# Designing a minibinder for a Nepenthes gracilis GAT domain-containing protein

The target is a GAT domain-containing protein from Nepenthes gracilis.

Target sequence: MQASVGMPINALRRLDETTASEVESSSIESMRNVMDLLANMLQAIDPKNHMAVKDKVIVDLIDRCRANQTKLMQMLTTTVDEGLLALGLELNDALQCALDKHDAIRFVLSVGHAWML

Starting binder: MNADKMTKKELVEALADALQIKSTLKHQVYSPAGDIFILEKLIKNSGGEDKEELKAQLESTEEEHDILMEQMIATIEEEAEIKEALEKIIN

Folding the sequences together gives this model.
Amino acid sequence: MQASVGMPINALRRLDETTASEVESSSIESMRNVMDLLANMLQAIDPKNHMAVKDKVIVDLIDRCRANQTKLMQMLTTTVDEGLLALGLELNDALQCALDKHDAIRFVLSVGHAWML
Amino acid sequence: MNADKMTKKELVEALADALQIKSTLKHQVYSPAGDIFILEKLIKNSGGEDKEELKAQLESTEEEHDILMEQMIATIEEEAEIKEALEKIIN
Repeated sequence: MQASVGMPINALRRLDETTASEVESSSIESMRNVMDLLANMLQAIDPKNHMAVKDKVIVDLIDRCRANQTKLMQMLTTTVDEGLLALGLELNDALQCALDKHDAIRFVLSVGHAWML
Repeated sequence: MNADKMTKKELVEALADALQIKSTLKHQVYSPAGDIFILEKLIKNSGGEDKEELKAQLESTEEEHDILMEQMIATIEEEAEIKEALEKIIN
């Protein structure tokens, strides 16, 4: 029987878990970058011009942040890394805050439009 | 409900469910919130018999809004309980 060149099973399992944690950490960092960009753009919106919230880039970032929140929570149900769990929960709170800010601006715009009709 | 006896996986799953319920409630709240704003403007500008009907609609809509807000507050409290239990596990 020809044995493959490689590590014992325990070492292979440990390497696999480390790689999964690194992928999860990289994913969280990427999600945070998208959320930060959205938050910065929302903060830059002129208070007198709520129509800016309909900007194509902002709409795209919102869609990506909503999808990322779903993926984040799925990842957190299976992660074994408590540090990643803590960072992920903090990111989720930040995501909710940014999405809530967007939704509040859209609500104000929606009510203002209805009033002028 | 009994967050102290739940596993880490169960707590994260419960948190995801609570966040989804809260998101649904937030979107449901916007409808009566917008209606209240419009009804208040219509009542202010009304000078006729329909003013009392508009006030009745406003009161009914405010009741709907209050119910949804109570449900959202309960969900927020559940979310906090789950997060507290998760913090104990992590620390």

All structures and outcomes here are computed predictions, and none has been tested by experiment.

## Around the target's Phe107

What happens when the binder takes p.Tyr30Phe and p.Ala33Leu together? Both sites lie in its first helix, where Tyr30 rests against the target's Asp103 and Phe107, and Ala33 against Phe107. Compared with the incumbent (the best design so far, here the starting binder), this mutant is predicted to be damaging and is set aside. Both new side chains meet Phe107 and the binder's Ile38 gains the target's Ala114, but the Asp103 contact goes. The pair alone cannot show which change is responsible.

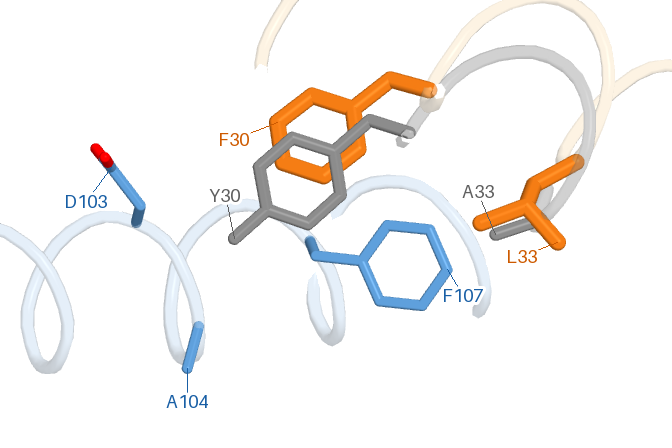
Changes p.Tyr30Phe and p.Ala33Leu by target Asp103, Ala104 and Phe107, with old side chains gray, new ones orange and target residues blue. Here and below, any dashes link polar atoms that lie close in one sampled model; the text follows the consensus of the predictions, so the two can differ.

How does p.Tyr30Phe fare by itself? It removes only the hydroxyl from the ring that touches the target's Asp103 and Phe107. The change is predicted to be tolerated, with no real gain or loss, and the incumbent stays. Phe30 keeps Phe107 and gives up Asp103, so the hydroxyl seems dispensable. That points to Leu33 as the trouble in the previous mutant, perhaps because it is too bulky there.

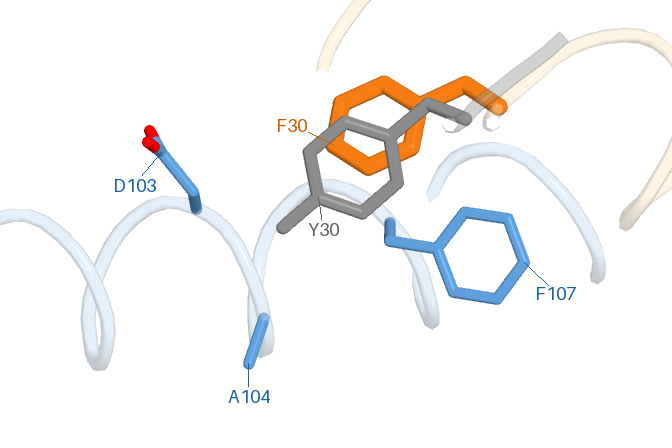
Change p.Tyr30Phe beside target Asp103, Ala104 and Phe107.

## The target's Met73 and Asp93

What do p.Leu19Lys and p.Glu79Ser do? The binder's Leu19 lies against the target's Met73, while Glu79, in the second helix, sits near the like-charged target Asp93. The pair is predicted to be severely damaging and is dropped. No reliable binding pose emerges. Putting a charge against a methionine plausibly costs more than easing the repulsion returns, though neither change is tested alone.

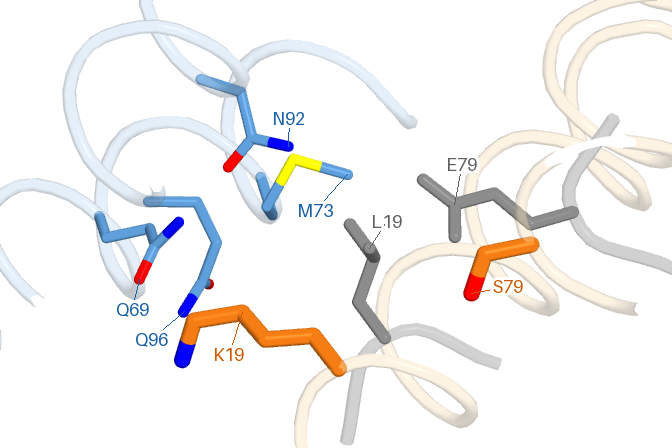
Changes p.Leu19Lys and p.Glu79Ser with target Gln69, Met73, Asn92 and Gln96.

And p.Lys83His with p.Leu86Val? In the binder's second helix, Lys83 forms a salt bridge with the target's Asp93, and Leu86 grazes the target's Leu85 and Leu89. This mutant is also predicted to be heavily damaging, so the incumbent stands. Its placement on the target is uncertain. Histidine is shorter than lysine and mostly uncharged, and valine is shorter than leucine and less suited to a helix, so either could be at fault.

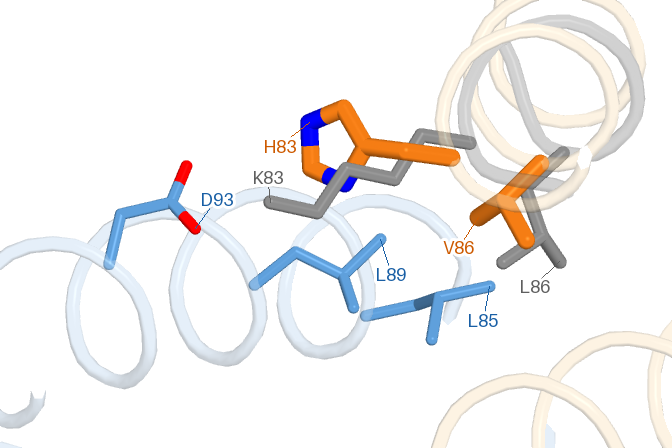
Changes p.Lys83His and p.Leu86Val, laid onto the earlier design's pose, with target Leu85, Leu89 and Asp93.

## The target's Gln96 and its leucine-rich patch

What follows from p.Ser23Asn and p.Met72Arg? Neither Ser23, in the binder's first helix, nor Met72, in its second, holds a steady contact with the target. Together the changes are predicted to be strongly advantageous, and this mutant becomes the incumbent. Asn23 forms a hydrogen bond to the target's Gln96, while Arg72 finds no lasting partner. An amide that reaches farther than serine's hydroxyl is the visible explanation, but this mutant cannot apportion the credit.

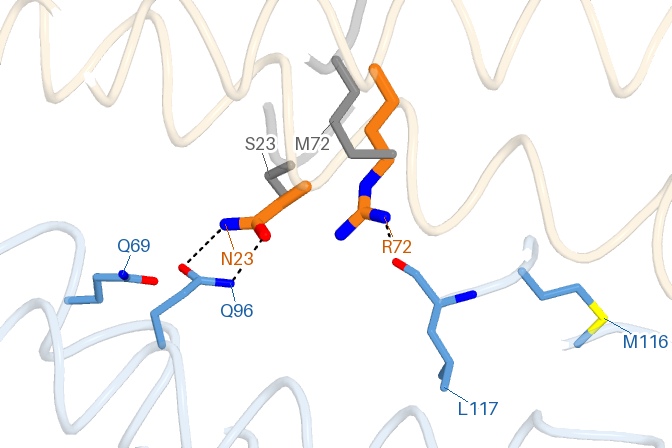
Changes p.Ser23Asn and p.Met72Arg with target Gln69, Gln96, Met116 and Leu117.

What is the effect of p.Val12Phe? Val12, early in the binder's first helix, nestles against the target's Leu76 and Thr77. The prediction is that the change is very damaging, and valine stays. Phe12 keeps both partners and adds the target's Leu85, yet the binder's Lys8, Glu13 and Leu86 lose their contacts with target Leu85, Thr77 and Leu89, respectively. The ring probably acts as a wedge, reaching farther itself while holding its neighbors off the surface.

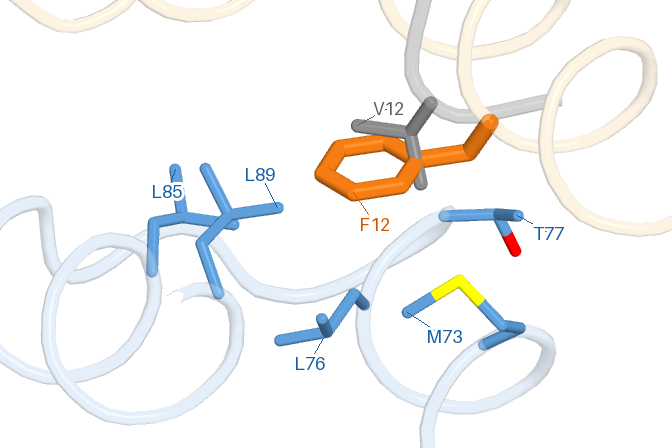
Change p.Val12Phe among target Met73, Leu76, Thr77, Leu85 and Leu89.

How does the binder respond to p.Lys83Gln and p.Ile90Lys? Lys83 pairs with the target's Asp93, and Ile90, near the binder's C-terminus, covers the target's Leu85 and Ala86. Predicted to be severely damaging, the mutant is discarded. It has no dependable pose from which to read contacts. Glutamine cannot make a salt bridge and lysine brings a charge to a nonpolar patch, so both are reasonable suspects.

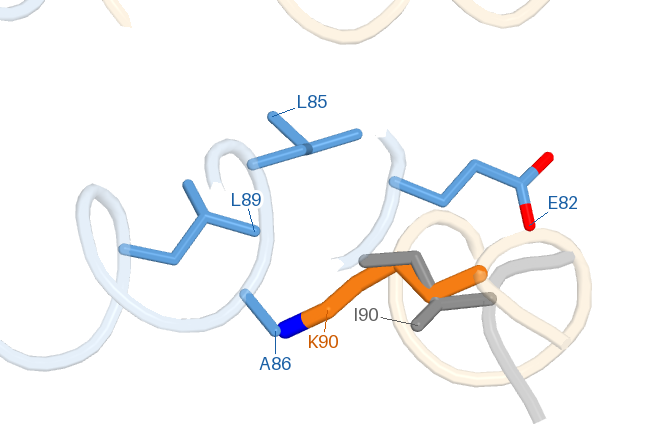
Change p.Ile90Lys, laid onto the earlier design's pose, with target Glu82, Leu85, Ala86 and Leu89.

Where do p.Asn23His and p.Glu40Ile lead? The binder's Asn23 is hydrogen-bonded to the target's Gln96, whereas Glu40, farther along the first helix, has no steady partner. The combination is predicted to be damaging and is not kept. His23 loses that bond and only brushes the target's Arg66. Ile40 makes no steady contact, although the binder's Lys41 gains a hydrogen bond to the backbone of target Trp115. The lost Gln96 bond is the likelier cause.

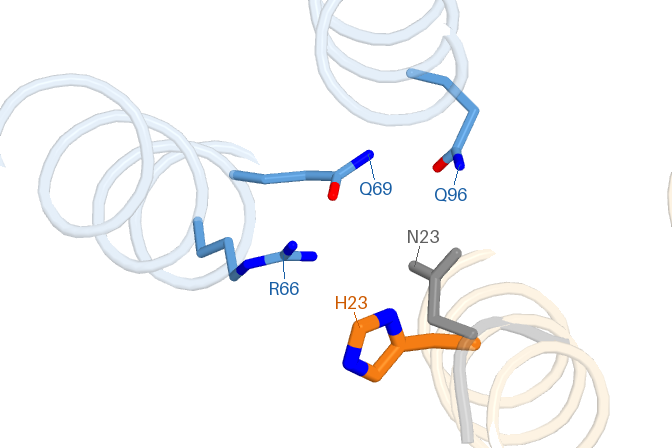
Change p.Asn23His near target Arg66, Gln69 and Gln96.

What about p.Leu86Glu? In the incumbent, the binder's Leu86 sits against the target's Leu89. This single change is predicted to be highly damaging, and leucine is retained. The binder no longer settles into a trustworthy pose. A carboxylate beside a leucine would give up water without gaining a polar partner, which suggests that this site needs to stay hydrophobic.

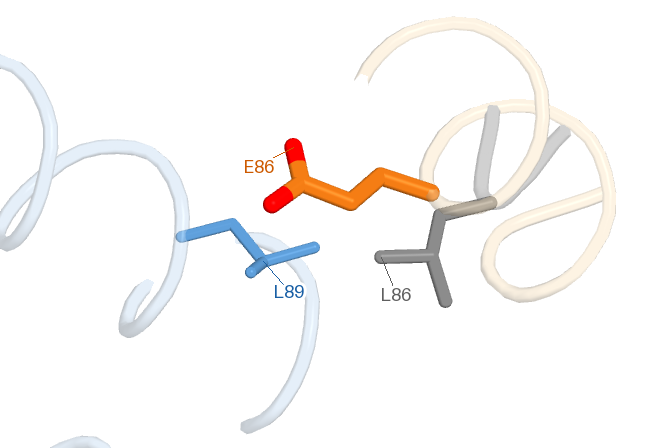
Change p.Leu86Glu, laid onto the earlier design's pose, beside target Leu89.

What comes of p.Lys9Ser? Lys9, near the start of the binder's first helix, makes only glancing contact with the target's Thr77. The change is predicted to be damaging, leaving the incumbent in place. Ser9 does form a hydrogen bond to the backbone of Thr77, so the contacts do not explain the result. Serine's weaker preference for helices may play a part.

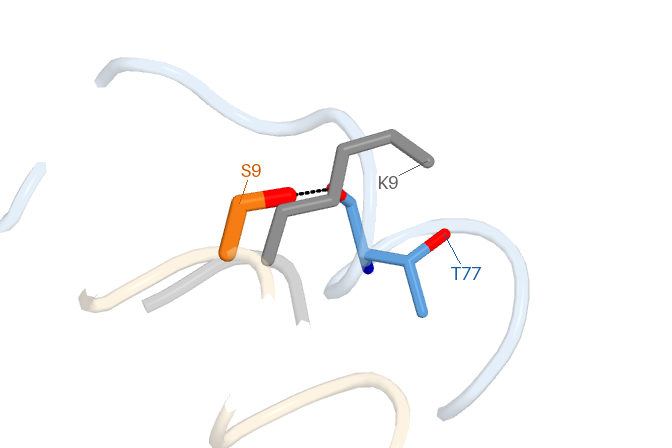
Change p.Lys9Ser beside target Thr77.

How does p.Asn23Ala turn out? It trims away the binder amide that bonds to the target's Gln96. The mutant is predicted to be strongly damaging and is rejected. Ala23 has no steady contact with the target. Since nothing else changes and alanine suits a helix well, the loss most likely reflects the missing amide, which supports a major role for Asn23 in the earlier gain.

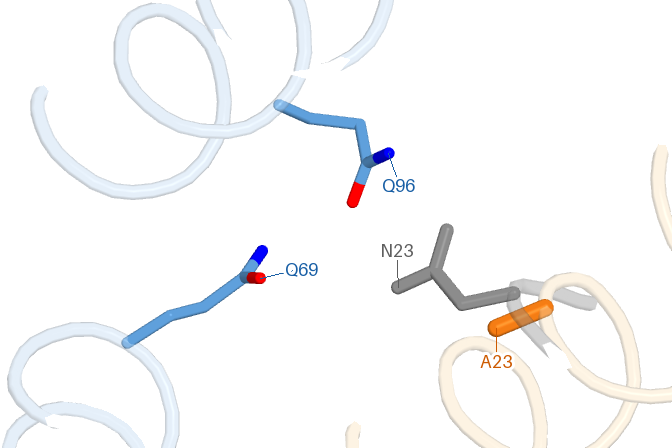
Change p.Asn23Ala with target Gln69 and Gln96.

What does p.Asn23Trp do at the same site? Here a large aromatic side chain replaces the binder's link to target Gln96. This too is predicted to be very damaging, and Asn23 remains. No convincing pose is found. With alanine, histidine and tryptophan all appearing in poorer mutants, the site seems to call for a particular hydrogen-bonding geometry that bulk cannot replace.

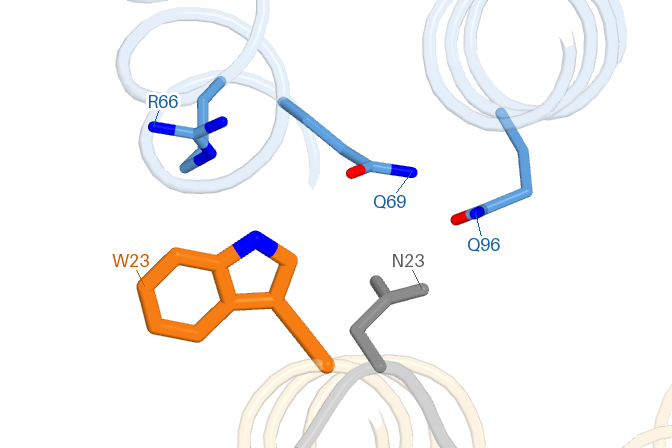
Change p.Asn23Trp with target Arg66, Gln69 and Gln96.

## Along the binder's first helix

What results from p.Glu13Lys and p.Lys26Arg? The binder's Glu13 leans on the target's Thr77, and Lys26 makes salt bridges to the target's Asp100 and Asp103 while lying against the latter. The pair is predicted to be severely damaging and goes no further. Arg26 preserves those interactions, but Lys13 hardly reaches Thr77 and the pose shifts. The binder's Ile90 loses target Ala86, while its Arg72 gains a hydrogen bond to the backbone of target Trp115. Either the charge reversal or the larger arginine could be displacing the binder.

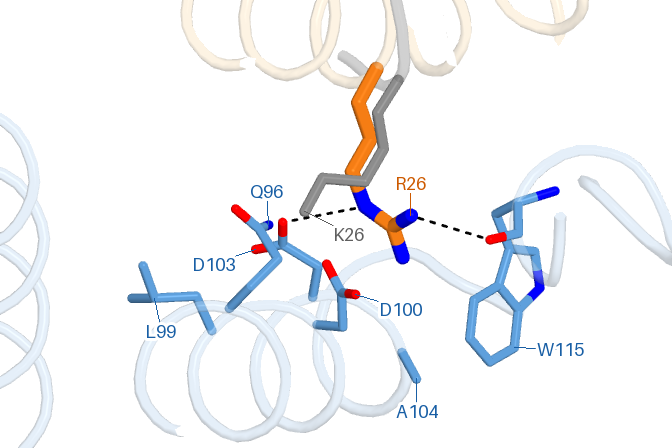
Change p.Lys26Arg with target Gln96, Leu99, Asp100, Asp103, Ala104 and Trp115.

How do p.Lys22Ser and p.Gly34Val compare with the incumbent? The binder's Lys22 just skims the target's Gln96, and Gly34 has no steady contact. This mutant is predicted to be advantageous and takes over as the incumbent. Ser22 has no steady partner, but Val34 now packs against the target's Phe107. Filling the space left by glycine with a small nonpolar group is a plausible reason, although a contribution from Ser22 cannot be excluded.

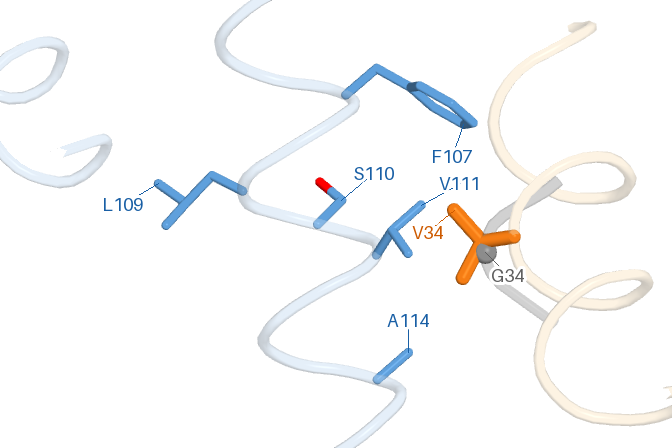
Change p.Gly34Val with target Phe107, Leu109, Ser110, Val111 and Ala114.

What happens with p.Asn23Asp and p.Ile38Glu? The binder's Asn23 bonds to the target's Gln96, and Ile38 rests on the target's Ala114. The changes are predicted to be heavily damaging, and neither is kept. Asp23 loses the bond and lies near the like-charged target Asp103, while Glu38 makes no steady contact. Aspartate matches asparagine in size but lacks its side-chain hydrogen-bond donor. That, the repulsion and the lost nonpolar contact may all contribute.

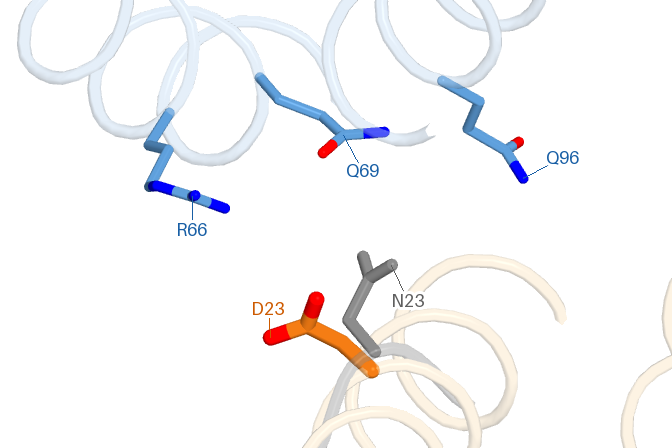
Change p.Asn23Asp with target Arg66, Gln69 and Gln96.

What difference does p.Val12Ile make? It adds one carbon to the binder side chain that meets the target's Leu76 and Thr77. The change is predicted to be damaging, though less so than phenylalanine, and valine stays. Ile12 keeps both contacts, but the binder's Lys8 loses a salt bridge with target Glu82, and its Glu13 leaves Thr77. Again, extra volume here appears to lift the neighbors away.

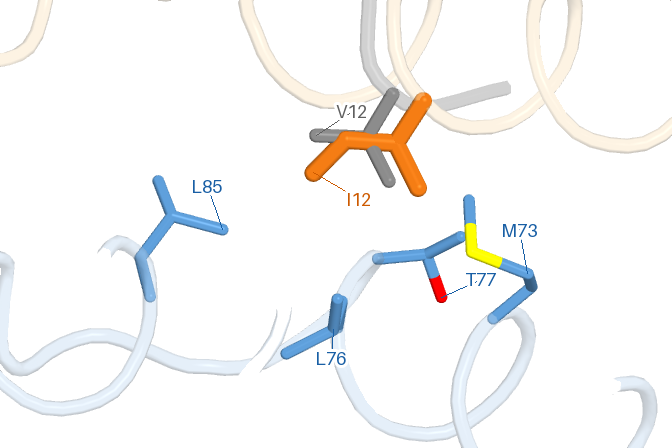
Change p.Val12Ile among target Met73, Leu76, Thr77 and Leu85.

How do p.Lys9Ala and p.Leu15Ala fare? The binder's Lys9 lightly touches the target's Thr77, and Leu15 lies on the target's Met73. The mutant is predicted to be very damaging, so the incumbent holds. Its pose is too uncertain to interpret. Shortening Leu15 probably leaves a gap over Met73, but serine at position 9 is also unfavorable, so losing that lysine may share the blame.

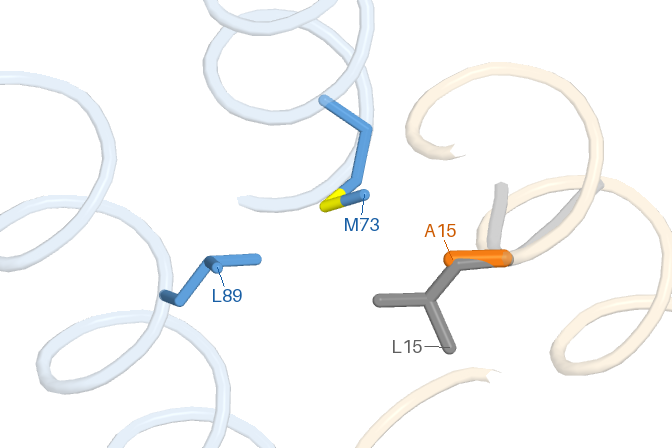
Change p.Leu15Ala, laid onto the earlier design's pose, with target Met73 and Leu89.

What of p.Val12Tyr combined with p.Asn23Gln? These replace the binder's contact with target Leu76 and Thr77 and its hydrogen bond to target Gln96. The pair is predicted to be severely damaging and is abandoned. No reliable pose results. Tyrosine fits the pattern of crowding at position 12, and glutamine may place its amide too far out, though its separate effect is unknown.

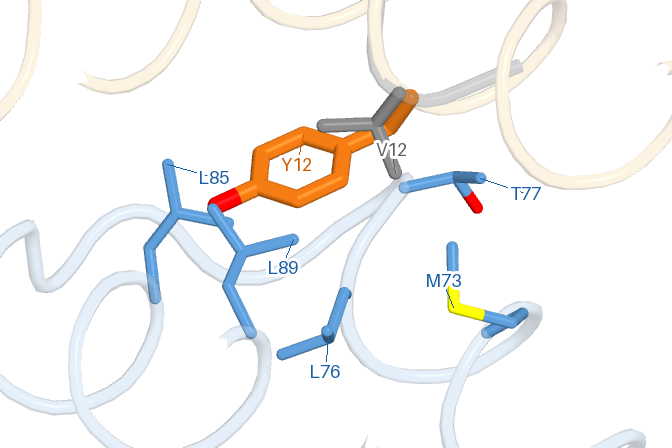
Change p.Val12Tyr, laid onto the earlier design's pose, among target Met73, Leu76, Thr77, Leu85 and Leu89.

What does p.Pro32Ala bring? Pro32 sits within the binder's first helix and has no steady contact with the target. The change is predicted to be advantageous, and the mutant becomes the incumbent. Ala32 has no target partner either, but the binder's Phe37 gains contact with the target's Trp115. Proline lacks the backbone NH that a helix uses for hydrogen bonding, so alanine may make the helix more regular and seat Phe37 better.

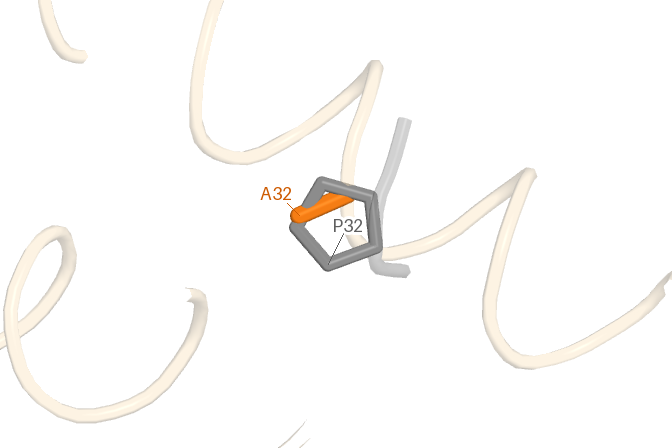
Change p.Pro32Ala, with no target residue close enough to be drawn.

## The interface as a whole

The best design carries p.Lys22Ser, p.Ser23Asn, p.Pro32Ala, p.Gly34Val and p.Met72Arg. Together they are predicted to be strongly advantageous over the starting binder, and the modelled interface is a confident one.

Final binder: MNADKMTKKELVEALADALQISNTLKHQVYSAAVDIFILEKLIKNSGGEDKEELKAQLESTEEEHDILMEQRIATIEEEAEIKEALEKIIN

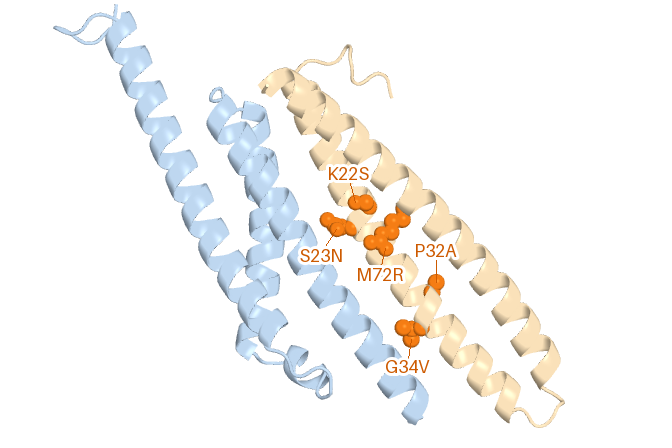
The whole final complex, with the target pale blue, the binder pale orange and side chains that differ from the start as orange spheres.

The predictions favor a binder that covers two nonpolar regions of the target and matches the polar stretch between them. In one region, binder Val12 fits target Leu76 and Thr77, while Leu15, Ala16 and Leu19 cover Met73. Binder Leu86 meets target Leu89, and Ile90 meets Leu85 and Ala86. In the other, binder Tyr30 (or phenylalanine), Ala33 and Val34 surround target Phe107, Phe37 spans Val111, Ala114 and Trp115, and Ile38 adds to the cover on Ala114.

Between them, the favored residue at binder position 23 is asparagine, which in the final model bonds to target Gln69 and Gln96. Binder lysines 8, 26 and 83 pair with target Glu82, Asp100 and Asp103, and Asp93, respectively, while Lys41 bonds to the backbone of target Trp115 and Leu117. None of these lysines is tested alone.

The clearest things to avoid in the binder are anything larger than valine at position 12, losing the asparagine at 23, an acid at 86, serine at 9 and proline at 32. Paired changes also caution against bulk at 33, a shortened side chain at 15, and charges at 19, 38 or 90. A new contact is not enough by itself: the predictions favor side chains that fit while leaving their neighbors seated.